Interviewer: A lysine flanked by an isoleucine and an arginine marks one strand of this site, on the LtfC/p132/Gp6 beta-sandwich domain-containing protein from Veillonella.

The target sequence is: MKEYDFNLHIGQDYGLTYVIEGGGPYDGCTAIMKIRRKPDTVAILTVDGVIEGNRITFRINGNDTVNKVDAKDVHQYDAFIYNDEHSIKLGFGEVNIIQDIARH

The starting nanobody is: QVQLVESGGGLVQAGGSLRLSCAASGSISRINVMGWYRQAPGKQRELVATIFDDDITKYADSVKGRFTISRDNAKNTVYLQMNSLKPEDTAVYYCRHLPLGDTLSRAYWGQGTQVTVSS

A model of the two together, with the target as the first chain:
Amino acid sequence: MKEYDFNLHIGQDYGLTYVIEGGGPYDGCTAIMKIRRKPDTVAILTVDGVIEGNRITFRINGNDTVNKVDAKDVHQYDAFIYNDEHSIKLGFGEVNIIQDIARH
Amino acid sequence: QVQLVESGGGLVQAGGSLRLSCAASGSISRINVMGWYRQAPGKQRELVATIFDDDITKYADSVKGRFTISRDNAKNTVYLQMNSLKPEDTAVYYCRHLPLGDTLSRAYWGQGTQVTVSS
């Protein structure tokens, strides 16, 4: 389980890959990332992960962020891989929301 | 510790409907995924539907459009509404609770409820 904070620019795609050493295969597992505005709130974004061997990749579609996130809030995420019997928390952290401002 | 009690199974004619319930009790994690699985005789247990604590749902292709999973958080209860039942839906249906908040978690399973669909 890794703590990792990242910046999310509203409207831009973002990718995060976890590499699990010493484990696998993860066939039959589901990978999912949940992004929340605050710890006690429902997720505002749910991102399905792609599992390839020991690599799990989450791609946040920038279009999905445009009307759901708020640059005034620091958001939180966590990511899981699970199957019928077990779950493992891959990582968690803060998501800093950045509204890009047009510049010279 | 989580305990799960399923109910609502039974015998029904093809084309009919049933509603399954799964009441959860004990130390229920706020972040979780609940689900319904089924196992027909001689076959592997298969996922039917899941629902997350935030009400996001997923369905097996074989039941999409016919089955609906829902939850009542006040009662810690998950439901499976099964419409347009087919003989192929005959199975023991199991409720599963999977906590997601910890680094490593294990599922909790109910004892199952029989659903039999006659042609």
């Amino acid at each position: 389980m890794k703590e990792y904070d990242f910046n999310l620019h509203i409207g831009q795609d973002y990718g995060l890959t976890y590499v699990i050493e010493g484990g696998g295969p993860y066939d039959g597992c589901t990978a999912i990332m949940k992004i929340r505005r605050k710890p006690d709130t429902v997720a505002i974004l749910t991102v399905d992960g792609v599992i390839e061997g020991n690599r799990i990749t989450f791609r946040i579609n920038g279009n999905d962020t445009v009307n759901k996130v708020d640059a005034k809030d620091v958001h939180q995420y966590d990511a899981f891989i699970y199957n019928d019997e077990h779950s493992i928390k891959l990582g968690f952290g803060e998501v800093n929301i950045i509204q890009d401002i047009a510049r010279h | 510790q989580v305990q799960l009690v399923e109910s609502g199974g039974g015998l029904v004619q093809a084309g009919g409907s049933l509603r399954l319930s799964c009441a959860a009790s004990g130390s229920i994690s706020r972040i979780n995924v609940m689900g319904w699985y089924r196992q027909a005789p001689g076959k592997q247990r298969e996922l039917v539907a899941t629902i997350f604590d935030d009400d996001i749902t997923k369905y097996a292709d074989s039941v999409k459009g016919r089955f609906t999973i829902s939850r009542d958080n006040a009662k810690n209860t998950v439901y499976l509404q099964m419409n347009s039942l087919k003989p192929e839906d005959t199975a023991v249906y199991y409720c599963r609770h999977l906590p997601l908040g910890d680094t490593l978690s294990r599922a909790y399973w109910g004892q199952g409820t029989q659903v039999t669909v006659s042609s």

How do they meet?

Designer: The binder's CDR2 covers that lysine, target K34, while CDR3 pairs its backbone with target E85, S87 and K89. Numbering is sequential along each chain and follows no antibody scheme. Every effect rests on how a structure prediction model rates the interface, so structures and outcomes alike are computed rather than measured.

Interviewer: What does D to G at position 54 of the binder do?

Designer: Predicted binding is reduced. The aspartate forms a salt bridge with target K34 and rests against V42. With glycine, the model cannot place the binder reliably, so the starting design remains the baseline.

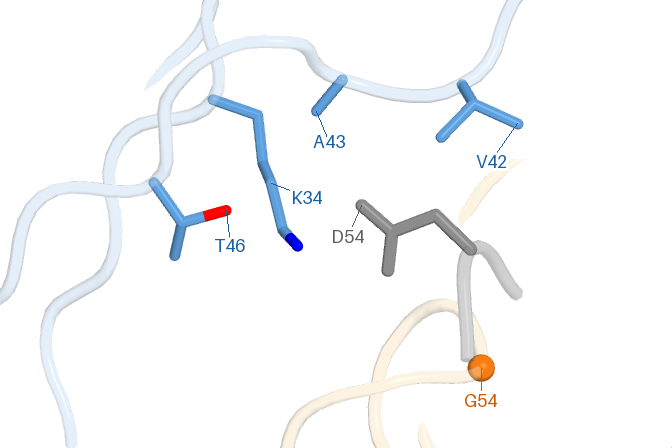
D to G at position 54 near target K34, V42, A43 and T46, with the old side chain gray, the new one orange and target residues blue. These views use one predicted model apiece and draw its polar contacts as dashes; the discussion ignores those that don't recur across predictions.

Interviewer: And F to Y at position 52?

Designer: That improves predicted binding and becomes the baseline. The CDR2 ring still lies against target I32, K34 and Y82, and its new hydroxyl probably helps by hydrogen bonding to Y82. Binder V33 also gains contact with target Y82, and binder D54 a hydrogen bond to target T46.

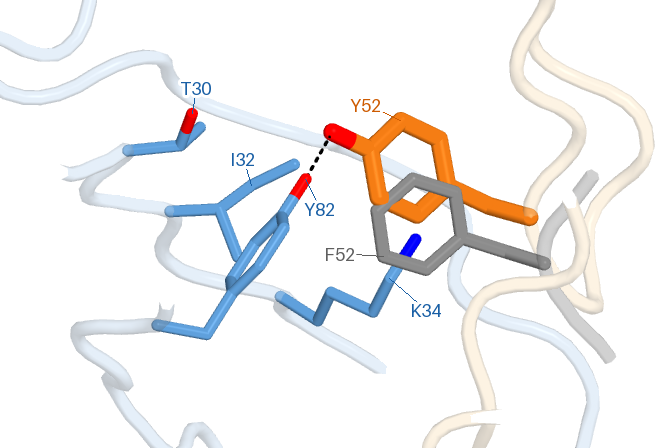
F to Y at position 52, with target T30, I32, K34 and Y82.

Interviewer: What about R to F at position 30, G to R at position 101 and R to K at position 106?

Designer: Predicted binding is greatly improved, and all three carry forward. In CDR1, position 30 moves from target D40 to lie against T41 and V42. In CDR3, R101 keeps a backbone hydrogen bond to target K89 and adds a salt bridge with D40, while binder K106 settles against target H86. Binder I31 now touches target R36 and D40, and binder D53 pairs with that arginine. This variant alone cannot divide the credit.

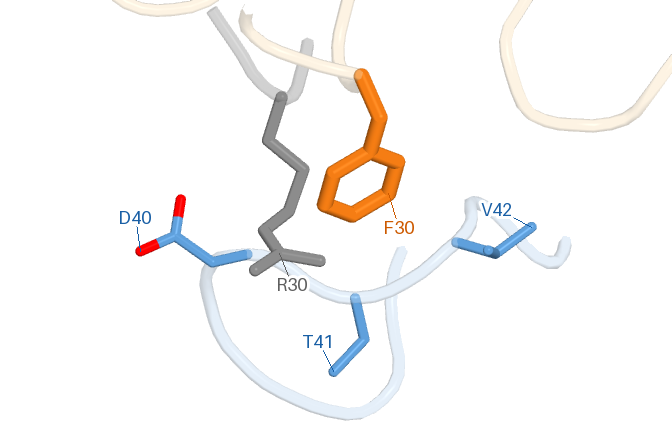
R to F at position 30, with target D40, T41 and V42.

Interviewer: How does D to G at position 54 fare on this baseline?

Designer: It sharply reduces predicted binding. Glycine gives up the salt bridge to target K34, the hydrogen bond to T46 and the contact with A43. Salt bridges from binder K58 to target D48 and binder R101 to target D40 also vanish, suggesting that the aspartate steadies the wider interface.

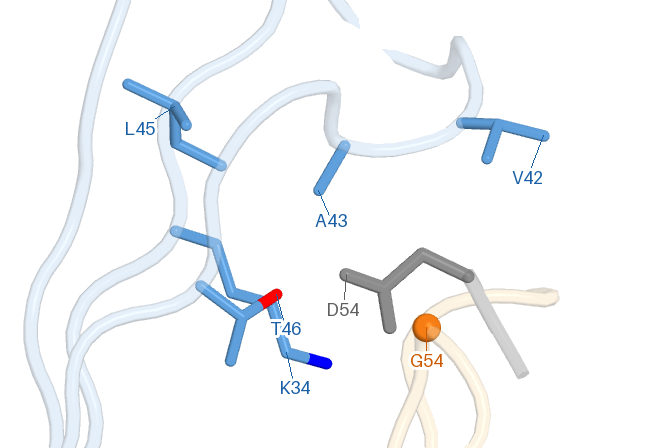
D to G at position 54, with target K34, A43 and T46.

Interviewer: Take Y to L at position 52, D to F at position 54 and I to F at position 56.

Designer: Predicted binding is greatly reduced. F56 spreads over target T30, I32, T46 and D48, but binder L52 misses target Y82, and binder F54 finds no lasting partner. Added hydrophobic contact apparently cannot replace CDR2's polar bonds.

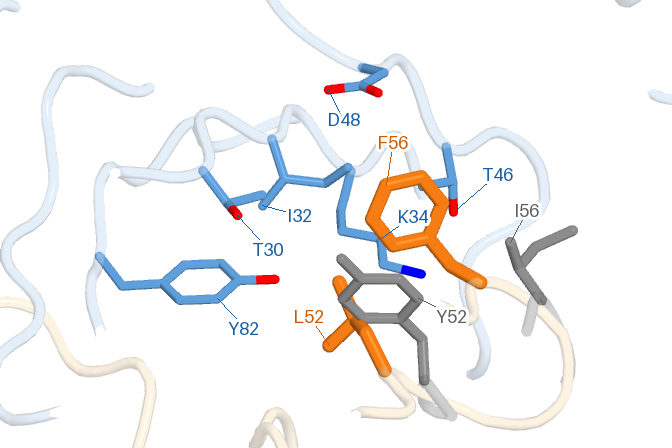
Y to L at position 52 and I to F at position 56, with target I32, K34, T46 and Y82.

Interviewer: And D to N at position 54, I to V at position 56 and R to S at position 101?

Designer: There is a large reduction in predicted binding. N54 keeps the contacts with target A43 and T46 but has no charge to pair with K34. Binder S101 loses the bonds to target D40 and K89, while position 56 still only grazes target T46. The missing charges are plausible causes, though neither is isolated.

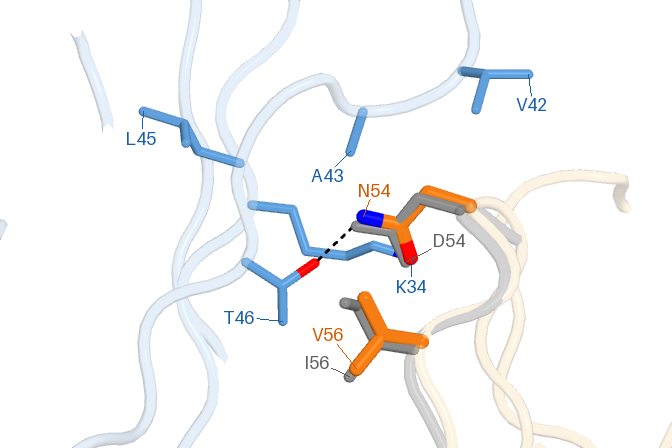
D to N at position 54 and I to V at position 56, with target K34, A43 and T46.

Interviewer: What about R to G at position 101 alone?

Designer: Predicted binding is strongly reduced. The backbone bond to target K89 survives, but the salt bridge with D40 goes. This reversal isolates the arginine and supports a substantial role for its side chain.

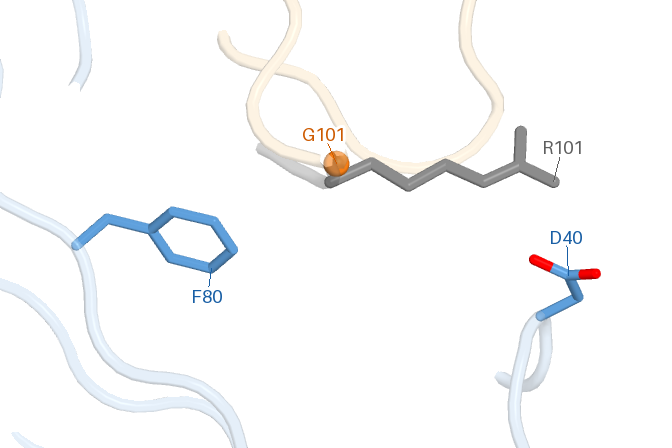
R to G at position 101, with target D40 and F80.

Interviewer: And R to Y at position 96?

Designer: This reduces predicted binding. The CDR3 arginine hydrogen bonds to the backbone of target D84, whereas tyrosine merely brushes Y82. In the binder's framework, Y37 loses its hydrogen bond to target D84, and R45 its salt bridge with target E85. A flexible, positive donor seems to suit this acidic loop better.

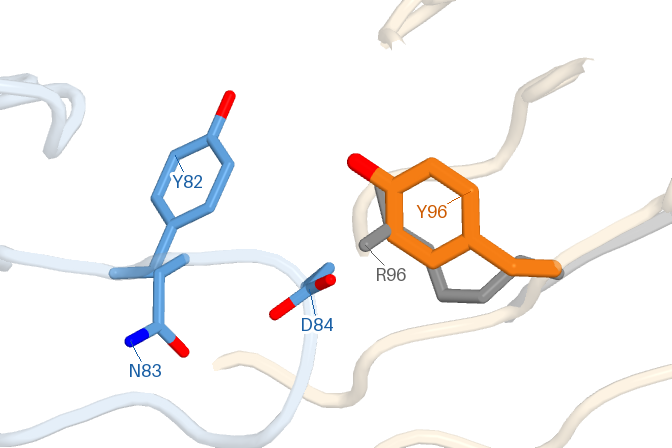
R to Y at position 96, with target Y82, N83 and D84.

Interviewer: What comes of Y to I at position 52?

Designer: Predicted binding is much reduced. Isoleucine touches target I32 and K34 but, like leucine, misses Y82. Phenylalanine reaches that residue and tyrosine also hydrogen bonds to it, so both ring and hydroxyl appear useful.

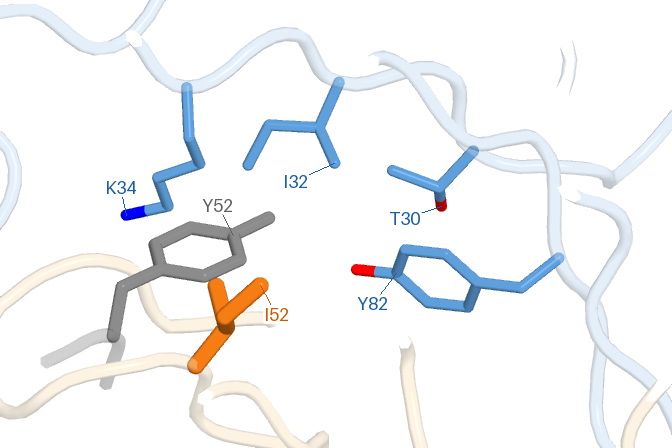
Y to I at position 52, with target T30, I32, K34 and Y82.

Interviewer: Consider V to Y at position 33, L to Y at position 100 and T to L at position 103.

Designer: Together they greatly reduce predicted binding. In the baseline, these positions touch target Y82, F80 and M1 respectively, and binder T103 pairs backbones with target K89. Larger side chains might crowd the fit, but there is no dependable pose to show it.

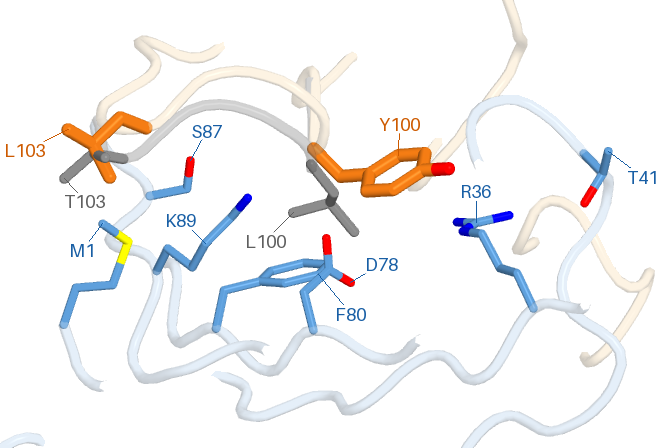
L to Y at position 100 and T to L at position 103, with target M1, F80 and K89.

Interviewer: And D to N at position 53, D to K at position 54 and L to I at position 100?

Designer: Predicted binding is sharply reduced, and the binder's placement becomes uncertain. The aspartates that pair with target K34 and R36 are gone, and a lysine there could be repelled. Changing the leucine against target F80 may also contribute.

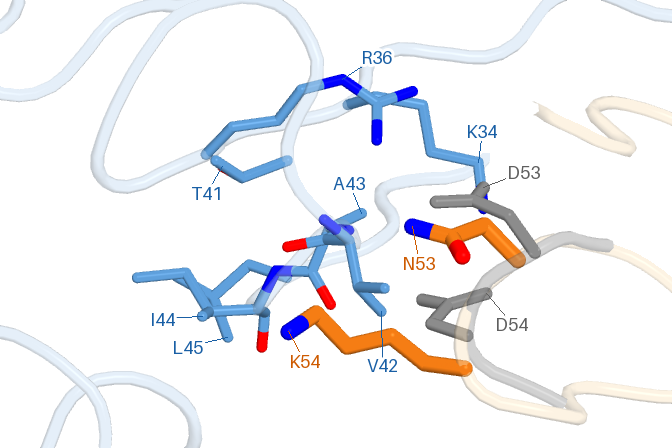
D to N at position 53 and D to K at position 54, overlaid on the baseline pose near target K34, R36 and A43.

Interviewer: What does R to N at position 101 do?

Designer: It greatly reduces predicted binding. Asparagine only skims target F80 and K89. Like glycine and serine, it lacks the length and charge to pair with target D40, which probably explains the loss.

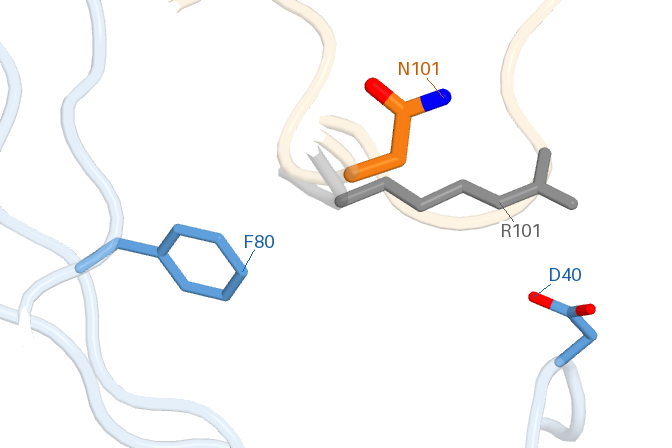
R to N at position 101, with target D40 and F80.

Interviewer: How about I to V at position 31, L to Y at position 100 and S to V at position 105?

Designer: Predicted binding is heavily reduced, with no trustworthy pose. In the baseline, I31 lies against target R36 and D40, L100 against target F80, and S105 pairs backbones with target S87. Tyrosine at position 100 is again a suspect, but the contacts cannot identify the cause.

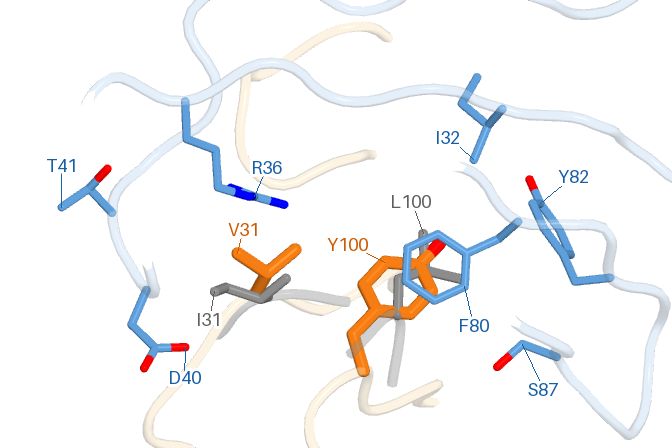
L to Y at position 100 and I to V at position 31, overlaid on the baseline pose near target R36, D40 and F80.

Interviewer: And D to T at position 54?

Designer: The reduction in predicted binding is large, and the model settles on no clear arrangement. Threonine can hydrogen bond but cannot form a salt bridge with target K34, suggesting that polarity alone is insufficient.

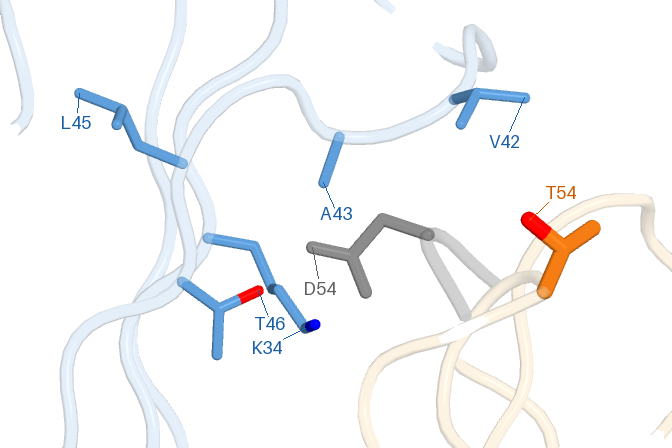
D to T at position 54, overlaid on the baseline pose near target K34, A43 and T46.

Interviewer: What about L to A at position 104?

Designer: Predicted binding is improved, making this the baseline. The CDR3 leucine only grazes target H86, S87 and I88, and alanine just brushes the latter two. These contacts do not explain the gain.

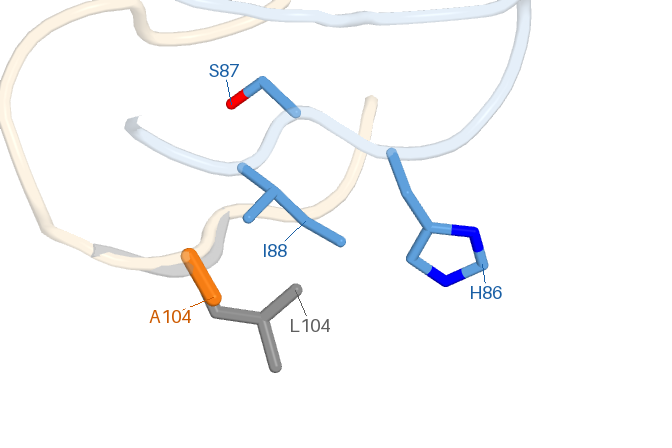
L to A at position 104, with target H86, S87 and I88.

Interviewer: And D to E at position 54, R to Q at position 96 and S to F at position 105?

Designer: They strongly reduce predicted binding and leave no reliable pose. Glutamate keeps the charge but may be too long between target K34 and T46. The other mutations could disturb bonds to target D84 and S87, so none can be blamed alone.

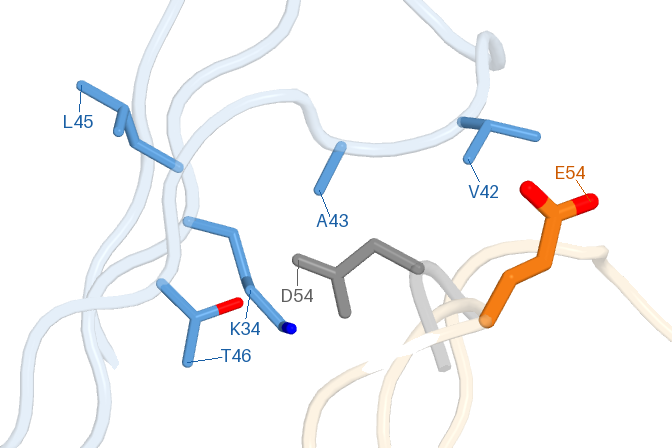
D to E at position 54, overlaid on the baseline pose near target K34, A43 and T46.

Interviewer: Which design is best overall?

Designer: The one carrying F30, Y52, R101, A104 and K106. Its modelled interface is confident, and predicted binding is greatly improved over the start.

Its sequence is: QVQLVESGGGLVQAGGSLRLSCAASGSISFINVMGWYRQAPGKQRELVATIYDDDITKYADSVKGRFTISRDNAKNTVYLQMNSLKPEDTAVYYCRHLPLRDTASKAYWGQGTQVTVSS

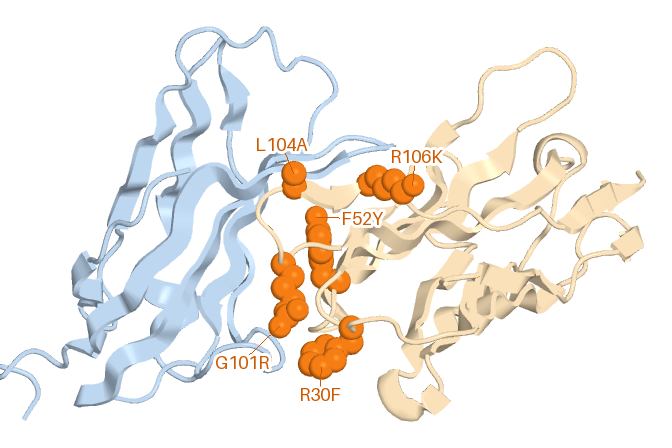
The final complex, with the target pale blue, the binder pale orange and side chains that differ from the start as orange spheres.

Interviewer: What does this target want from a binder?

Designer: The predictions favor an acidic CDR2, with D54 facing target K34 and D53 facing target K34 and R36, beside a tyrosine at position 52 that reaches target Y82. In CDR3 they favor arginines at position 101, for target D40, and position 96, for the backbone of target D84, with alanine preferred to leucine at position 104.

The best model also places binder F30 against target T41 and V42, keeps binder L100 on target F80 and preserves backbone pairing with target E85, S87 and K89, though no variant isolates these. The predictions argue against neutral residues at binder positions 54 and 101, aliphatic ones at 52 and, more tentatively, extra bulk at 100.